A helical minibinder against a Veneridae universal stress protein

A lone phenylalanine, with leucines, isoleucines and prolines for neighbours, marks the binding site on this Sll1388-like universal stress protein from Veneridae clams. The site is mostly helix and loop, and the binder is an 88-residue, three-helix protein. Nothing here is measured in a laboratory: every structure and every effect is a computed prediction.

Target sequence, possibly a single domain: MAEGNAQRKVLIAMDGSKHATGAFEWFVKNMYKDSDTVIMVYCAESGDNLIQFSQLENPSVIPTMIAEHDKEVQKVLQTIDDIAKKHKVEHTVERLHQPAGESIVKAARDHKADIIVCGTRGLGVIRRTIMGSVSDYIVHHSHVPVLVCKLEDVTSE

Starting binder: SLEERLEEILEVLKKYVEEFKKRLEENGITNEEYEEFIKAQKEGLYYSEKIEKEKFEIIMEIYYDFFDILIKNIIEEYKKLIEELEKQ

Here is the predicted structure of the unmutated complex.
């Protein structure tokens, strides 16, 4: 309903990949409106920062493990903020916890987002776009429209 | 001293770890179920065939609440302390 919703809330899933950055940039170029509220979310992959049971029994190594991961997360959050500022997009940046798919859908519900934007997941040798496990989860569980941006050769400046 | 500050941080950490373990026990979560949760999370899974769905969700909530507590209350002070120690 165009008249009933003058300001759209757009949640954009950023996972640190080129696919997510491309999705953001495509959205800004093609669909973004000055009245939009953009909520950029980042859910870092767990990797080696999960606290195993053995570490609960000998917890002195936990702070070092988490501190190193937190440094990497903060770099990604800053990069996300910088990307949005470069494109002059009014935004917020929010860190989410794993699992990524569930957390993104929950964040969209909590913020009352009107749309979720995400890219296909994949780096490295994947040349054609396929839906990754995170975007697949979002599509199947979202209560709002999901825009999955297929990344083609969009790395031009 | 900086060594005394590190010991204080580690004592607070141990307290949070004990509270976390107690919360798992209070919710009927066994060590084996915790380990299965961690294994699933390492593989990027939102479930485990060895853990009931509702219990998996409870473990996840408890775990990430604990992780957030560590970030807010331990990690920033720990990073400052290590930086100060490295300057010596």
């Amino acid at each position: 309903m165009a008249e009933g919703n003058a300001q759209r809330k757009v949640l954009i899933a950023m996972d640190g990949s080129k696919h997510a950055t491309g999705a953001f940039e495509w959205f800004v170029k093609n669909m973004y409106k000055d009245s939009d509220t953009v909520i950029m979310v980042y859910c870092a992959e767990s990797g080696d920062n999960l606290i195993q049971f053995s570490q609960l029994e000998n917890p002195s190594v936990i702070p070092t493990m988490i501190a190193e991961h937190d440094k990497e997360v903060q770099k990604v959050l800053q990069t996300i903020d910088d990307i949005a500022k470069k494109h002059k997009v009014e935004h917020t940046v929010e860190r989410l916890h794993q699992p990524a798919g569930e957390s993104i859908v929950k964040a969209a519900r909590d913020h009352k987002a009107d749309i979720i934007v995400c890219g296909t997941r994949g780096l490295g040798v994947i040349r054609r776009t396929i839906m990754g496990s995170v975007s697949d989860y979002i599509v199947h569980h979202s209560h709002v429209p999901v825009l999955v941006c297929k990344l083609e050769d969009v790395t031009s400046e | 001293s900086l060594e005394e500050r590190l010991e204080e941080i580690l004592e607070v950490l141990k307290k949070y770890v004990e509270e976390f373990k107690k919360r798992l026990e209070e919710n009927g979560i066994t060590n084996e179920e915790y380990e299965e949760f961690i294994k699933a999370q390492k593989e990027g899974l939102y479930y485990s065939e060895k853990i009931e769905k509702e219990k998996f969700e409870i473990i996840m909530e408890i775990y990430y609440d604990f992780f957030d507590i560590l970030i807010k209350n331990i990690i920033e002070e720990y990073k400052k302390l290590i930086e100060e120690l490295e300057k010596q």

Initially, binder helix 1 lies against target L56, P59 and P63, helix 2 against L50 and F53, and helix 3 runs from L50 to D70. Each round edits the working design, the best binder so far.

1. L13→A + E35→D + F67→Y + K79→N. The original residues touch target P59 and P63, F53, I66, and D70 (a salt bridge), respectively. Predicted binding is improved, and this becomes the working design. Y67 keeps I66, adds target I51 and H97, and hydrogen-bonds to target N49. The other three positions lose contact, so the tyrosine, with its ring and polar tip, is the likeliest contributor.

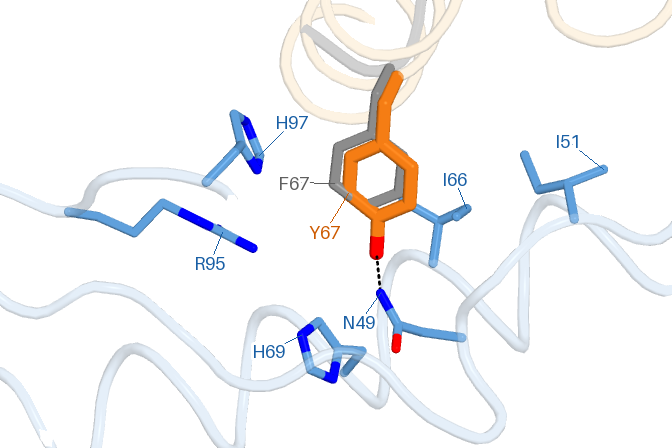
F67→Y beside target N49, I51, I66 and H97, with the old side chain gray, the new one orange and target residues blue. The close-ups each come from a single predicted structure, whose polar contacts are dashed; some don't hold up in repeat predictions, and the text doesn't count them.

2. A13→L + M60→S + I71→L. A13 touches target P63, M60 meets target P99, and I71 rests on target I66. The variant is expected to be a stronger binder and is carried forward. L13 again spans both helical prolines, L71 extends to target D70, and S60 largely withdraws. Broader leucine packing may outweigh the lost methionine contact.

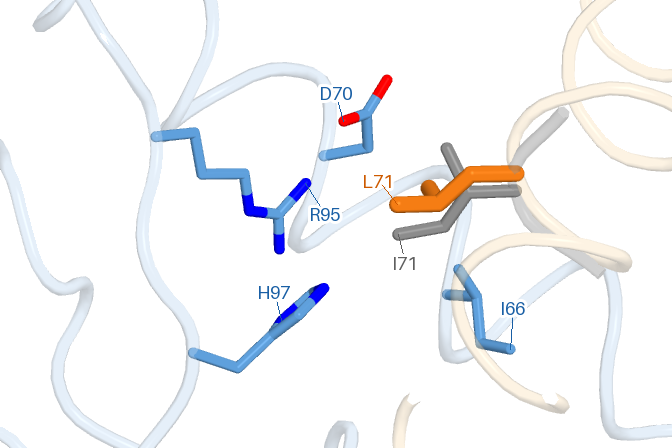
I71→L near target I66 and D70.

3. Y34→M + Y46→F + E57→G. On helix 2, Y34 hydrogen-bonds to the backbone of target I51 and packs across I51, Q52, F53 and L56. Loop residue Y46 meets target P99, while binder E57 sits near the like-charged target E102. Predicted binding is greatly reduced, and the edits are dropped. No reliable pose emerges. Removing two tyrosine hydroxyls and placing flexible glycine in helix 3 could each contribute.

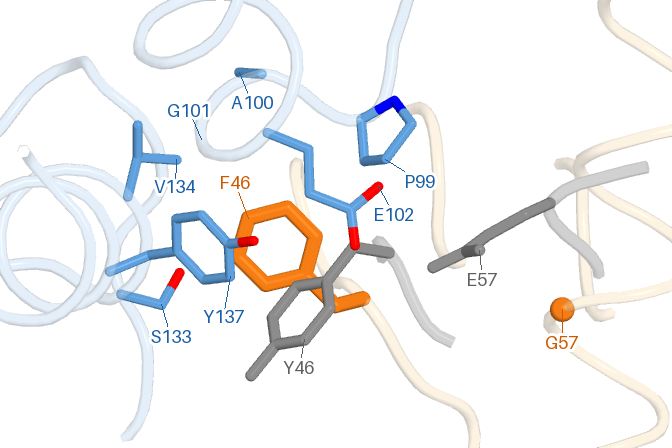
Y46→F and E57→G near target P99, E102 and Y137.

4. Y63→F + Y64→W + I75→L. These helix 3 residues contact target L50 and I51, H97 and Q98, and P63, I66 and A67, respectively. With predicted binding essentially unchanged, the working design stays. F63 loses the hydrogen bond to the I51 backbone, W64 reaches L50, and L75 trades P63 for target D70. That bond appears dispensable, unless the new packing compensates.

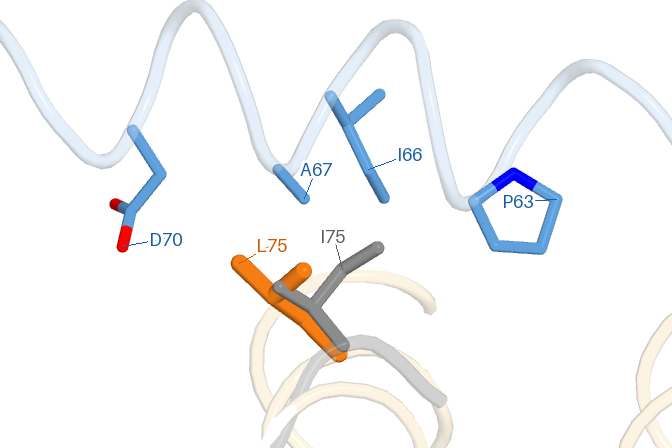
I75→L beside target P63, I66, A67 and D70.

5. V17→M + K21→L + G44→M + L70→P. V17 and K21 touch target L56, loop residue G44 has no lasting partner, and L70 lies on target I66. A much weaker binder is expected, and it is set aside. The model cannot place it with confidence. Proline, lacking a backbone NH, plausibly disrupts helix 3, although the other edits may share responsibility.

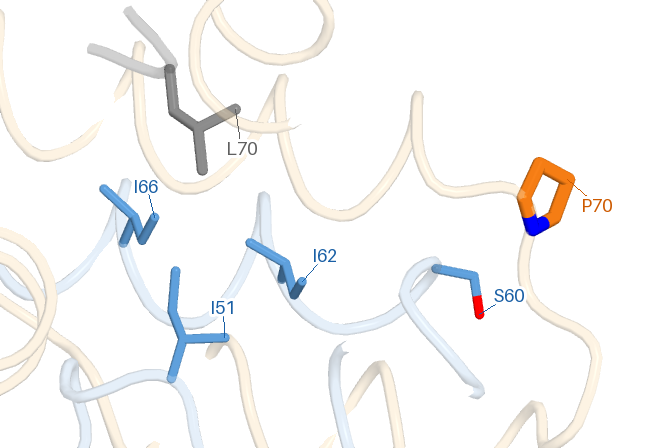
L70→P near target I62 and I66, overlaid on the working design's pose.

6. L71→N + I75→L. L71 covers target I66 and D70, and I75 covers target P63, I66 and A67. Predicted binding is reduced, so neither edit is kept. N71 only brushes I66, and binder Y67 loses its bond to target N49. Since L75 was tolerated in round 4, the likelier cause is a polar amide facing hydrophobic I66.

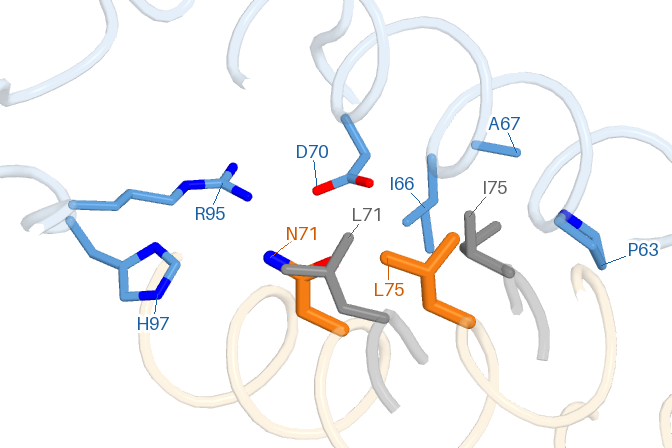
I75→L and L71→N near target I66, A67 and D70.

7. I38→V + Q41→R + F66→M. I38 touches target I51, Q41 touches target L50, and F66 bridges target I51 and L56. This variant is expected to be a weaker binder and is discarded. V38 shifts to target Q52, R41 hydrogen-bonds to target Q98, M66 releases L56, and the Y67 bond to target N49 disappears. New polar contact apparently fails to repay these losses.

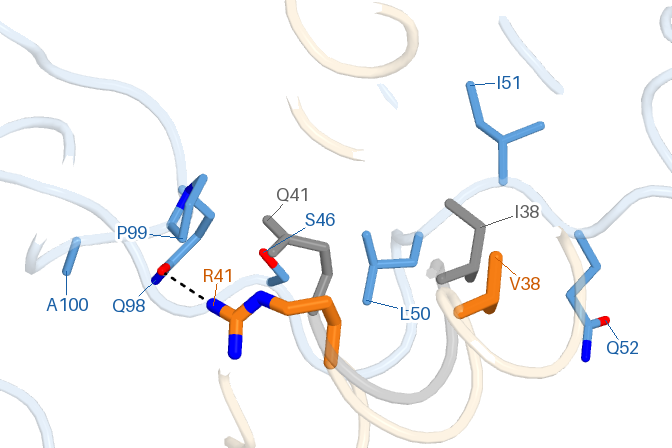
Q41→R and I38→V near target L50, I51, Q52 and Q98.

8. L10→Y + Y64→L + L70→F + I75→K. Beforehand, these positions meet target S60, H97 and Q98, I66, and the P63–A67 stretch, respectively. Predicted binding is sharply reduced, leaving the working design in place. Without a dependable pose the reason is uncertain, but extra bulk at 70 and charge at 75 may both suit this nonpolar surface poorly.

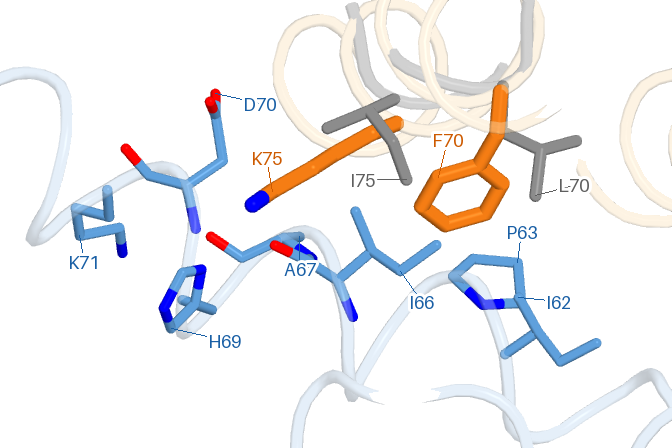
I75→K and L70→F near target P63, I66 and A67, overlaid on the working design's pose.

9. Y46→F + S60→D. Y46 lies on target P99, while binder S60 grazes target Q98 and P99. The pair is expected to make a far weaker binder and is rejected. No trustworthy pose results. Y46→F also featured in round 3, suggesting that the hydroxyl matters, though aspartate near target E102 could also be unfavorable.

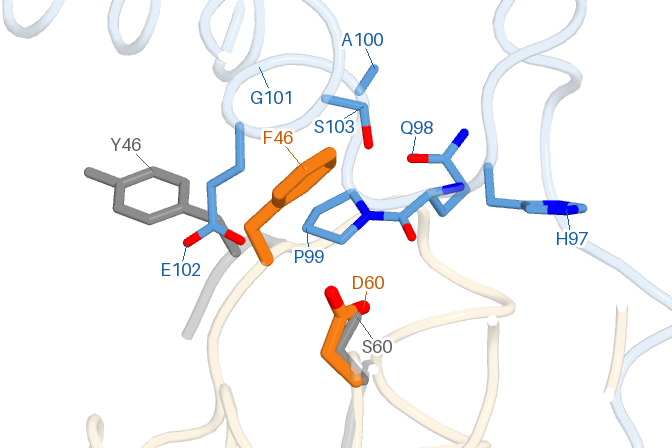
Y46→F and S60→D near target Q98, P99 and E102, overlaid on the working design's pose.

10. N31→K + L45→V. On helix 2, N31 touches target F53, whereas loop residue L45 has no regular partner. Predicted binding is improved, and both edits join the working design. K31 stays on F53, V45 remains unengaged, and binder V17 gains target P59. Lysine's long aliphatic stem may suit the ring, but the contacts offer no clear explanation.

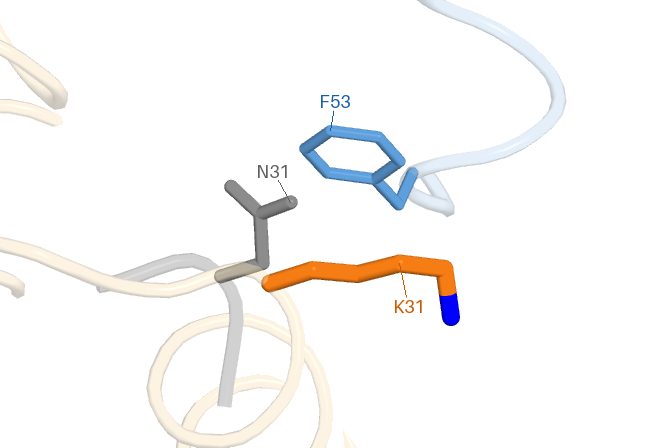
N31→K beside target F53.

11. K14→R + F20→Y + L70→Y + N79→V. K14 and N79 skim target P59 and A67, while F20 and L70 pack against target L56 and I66. Predicted binding is greatly reduced, and the variant is abandoned. The pose shifts: Y20 retains L56, but Y70 loses I66, and binder Y63 and F66 leave target I51. Tyrosine may fit poorly in the leucine's space.

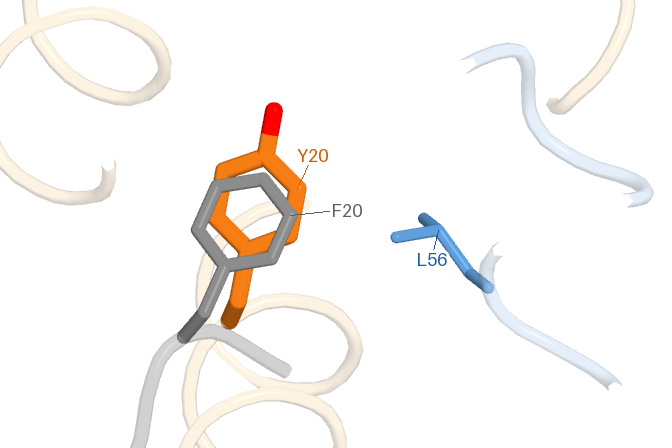
F20→Y beside target L56.

12. L10→M + L13→F + K21→N + Y67→E. L10 touches target S60 and L13 the helical prolines. K21 meets target L56 and forms a salt bridge with target E57, while Y67 engages target N49, I66 and H97. A weaker binder is expected, so the working design stands. F13 adds target I62 and M10 moves to P63, but N21 and E67 keep only faint contacts. Losing the tyrosine's packing and hydrogen bond, along with the salt bridge, probably outweighs those gains.

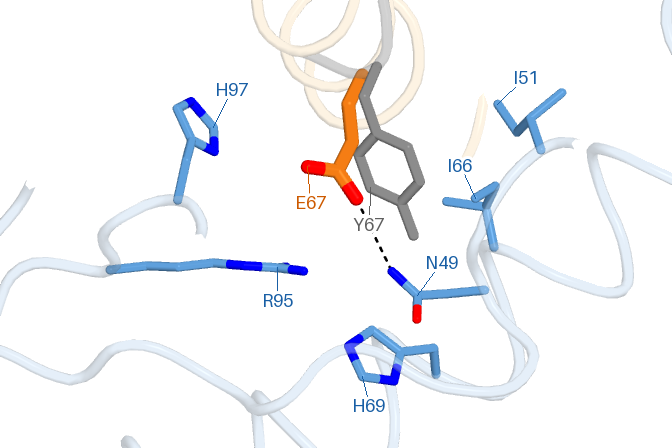
Y67→E among target N49, I66, R95 and H97.

13. E57→K + I75→V + N79→K. Binder E57 has no persistent contact, I75 covers target P63, I66 and A67, and N79 grazes A67. Predicted binding is effectively unchanged, and the edits are not retained. V75 gives up P63, while K79 restores the salt bridge to target D70. These effects may cancel, or both may be minor.

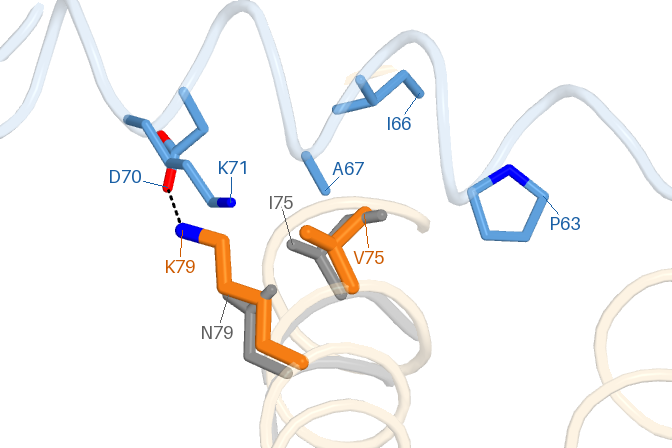
I75→V and N79→K near target P63, A67 and D70.

14. D35→E + E57→K. D35 scarcely reaches target F53, and binder E57 is unengaged. The variant is expected to be neither appreciably stronger nor weaker, and is not adopted. E35 still only grazes F53, and K57 just reaches target E102. Both positions seem too peripheral for these edits to matter.

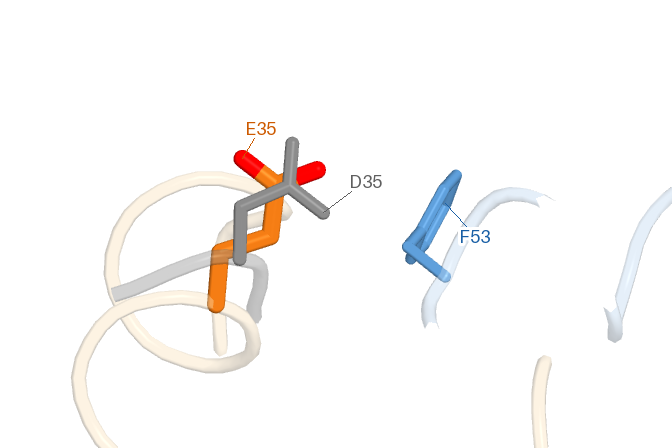
D35→E beside target F53.

15. K42→T + Y67→H + L70→I + N79→I. K42 rests on target L50, Y67 and L70 share target I66, and N79 skims target A67. Predicted binding is sharply reduced, and the working design is retained. T42 moves to target S46 and I79 gains packing on A67, but H67 loses the bond to target N49 and I70 hardly meets I66. A shorter ring and a β-branched side chain may leave I66 poorly covered.

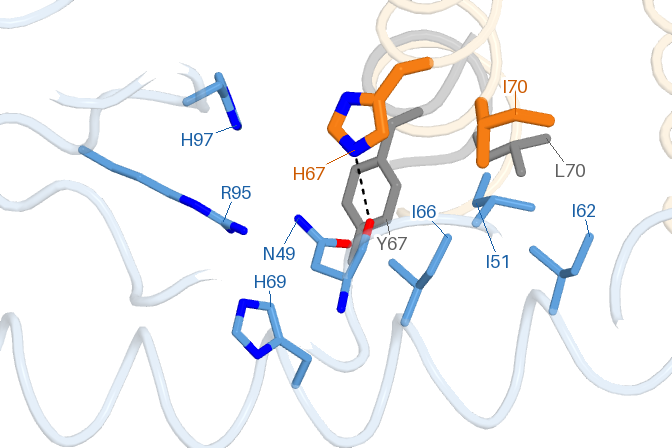
Y67→H and L70→I near target N49, I51 and I66.

16. K14→I + F20→N + Y46→E. K14 brushes target P59, F20 lies on target L56, and Y46 on target P99. The result is expected to be a much weaker binder and is not kept. I14 remains marginal, N20 nearly loses L56, and E46 makes no lasting contact. Polar replacements probably cannot reproduce the packing of the two aromatic rings.

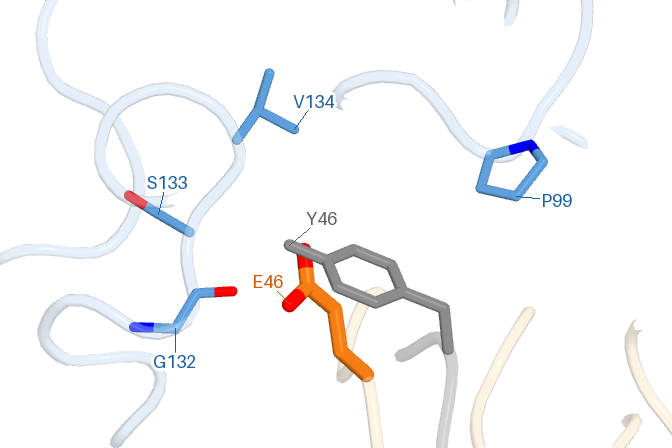
Y46→E near target P99, S133 and V134.

The best design is that of round 10, carrying N31→K + E35→D + L45→V + M60→S + F67→Y + I71→L + K79→N. Its modelled interface is confident, and its predicted binding is greatly improved over the start.

Final binder: SLEERLEEILEVLKKYVEEFKKRLEENGITKEEYDEFIKAQKEGVYYSEKIEKEKFEIISEIYYDFYDILLKNIIEEYNKLIEELEKQ

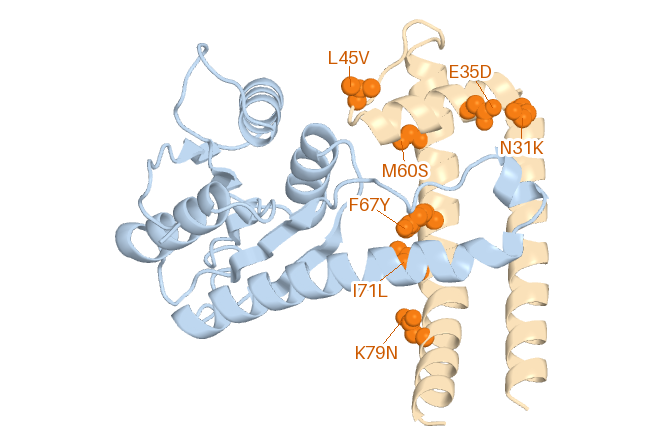
The final complex, with the target pale blue, the binder pale orange and side chains that differ from the start as orange spheres.

The predictions favor close nonpolar packing with a few well-placed hydroxyls, although grouped edits make individual assignments tentative. Around target I66, they favor binder Y67, which also hydrogen-bonds to target N49, together with leucines at 70 and 71 and an aliphatic residue at 75. Binder L13 and Y78 cover target P63. The target stretch from L50 to L56 is met by aromatics at binder positions 20, 34, 63 and 66, with K31 on target F53, while binder Y46 rests on target P99.

Every variant replacing binder Y46, Y67 or L70 has reduced predicted binding, so these are best preserved. The predictions also discourage polar substitutions at 20, 71 and 75, and proline within helix 3. Extra charge pairing at the margins, through binder positions 57 or 79, brings no evident benefit.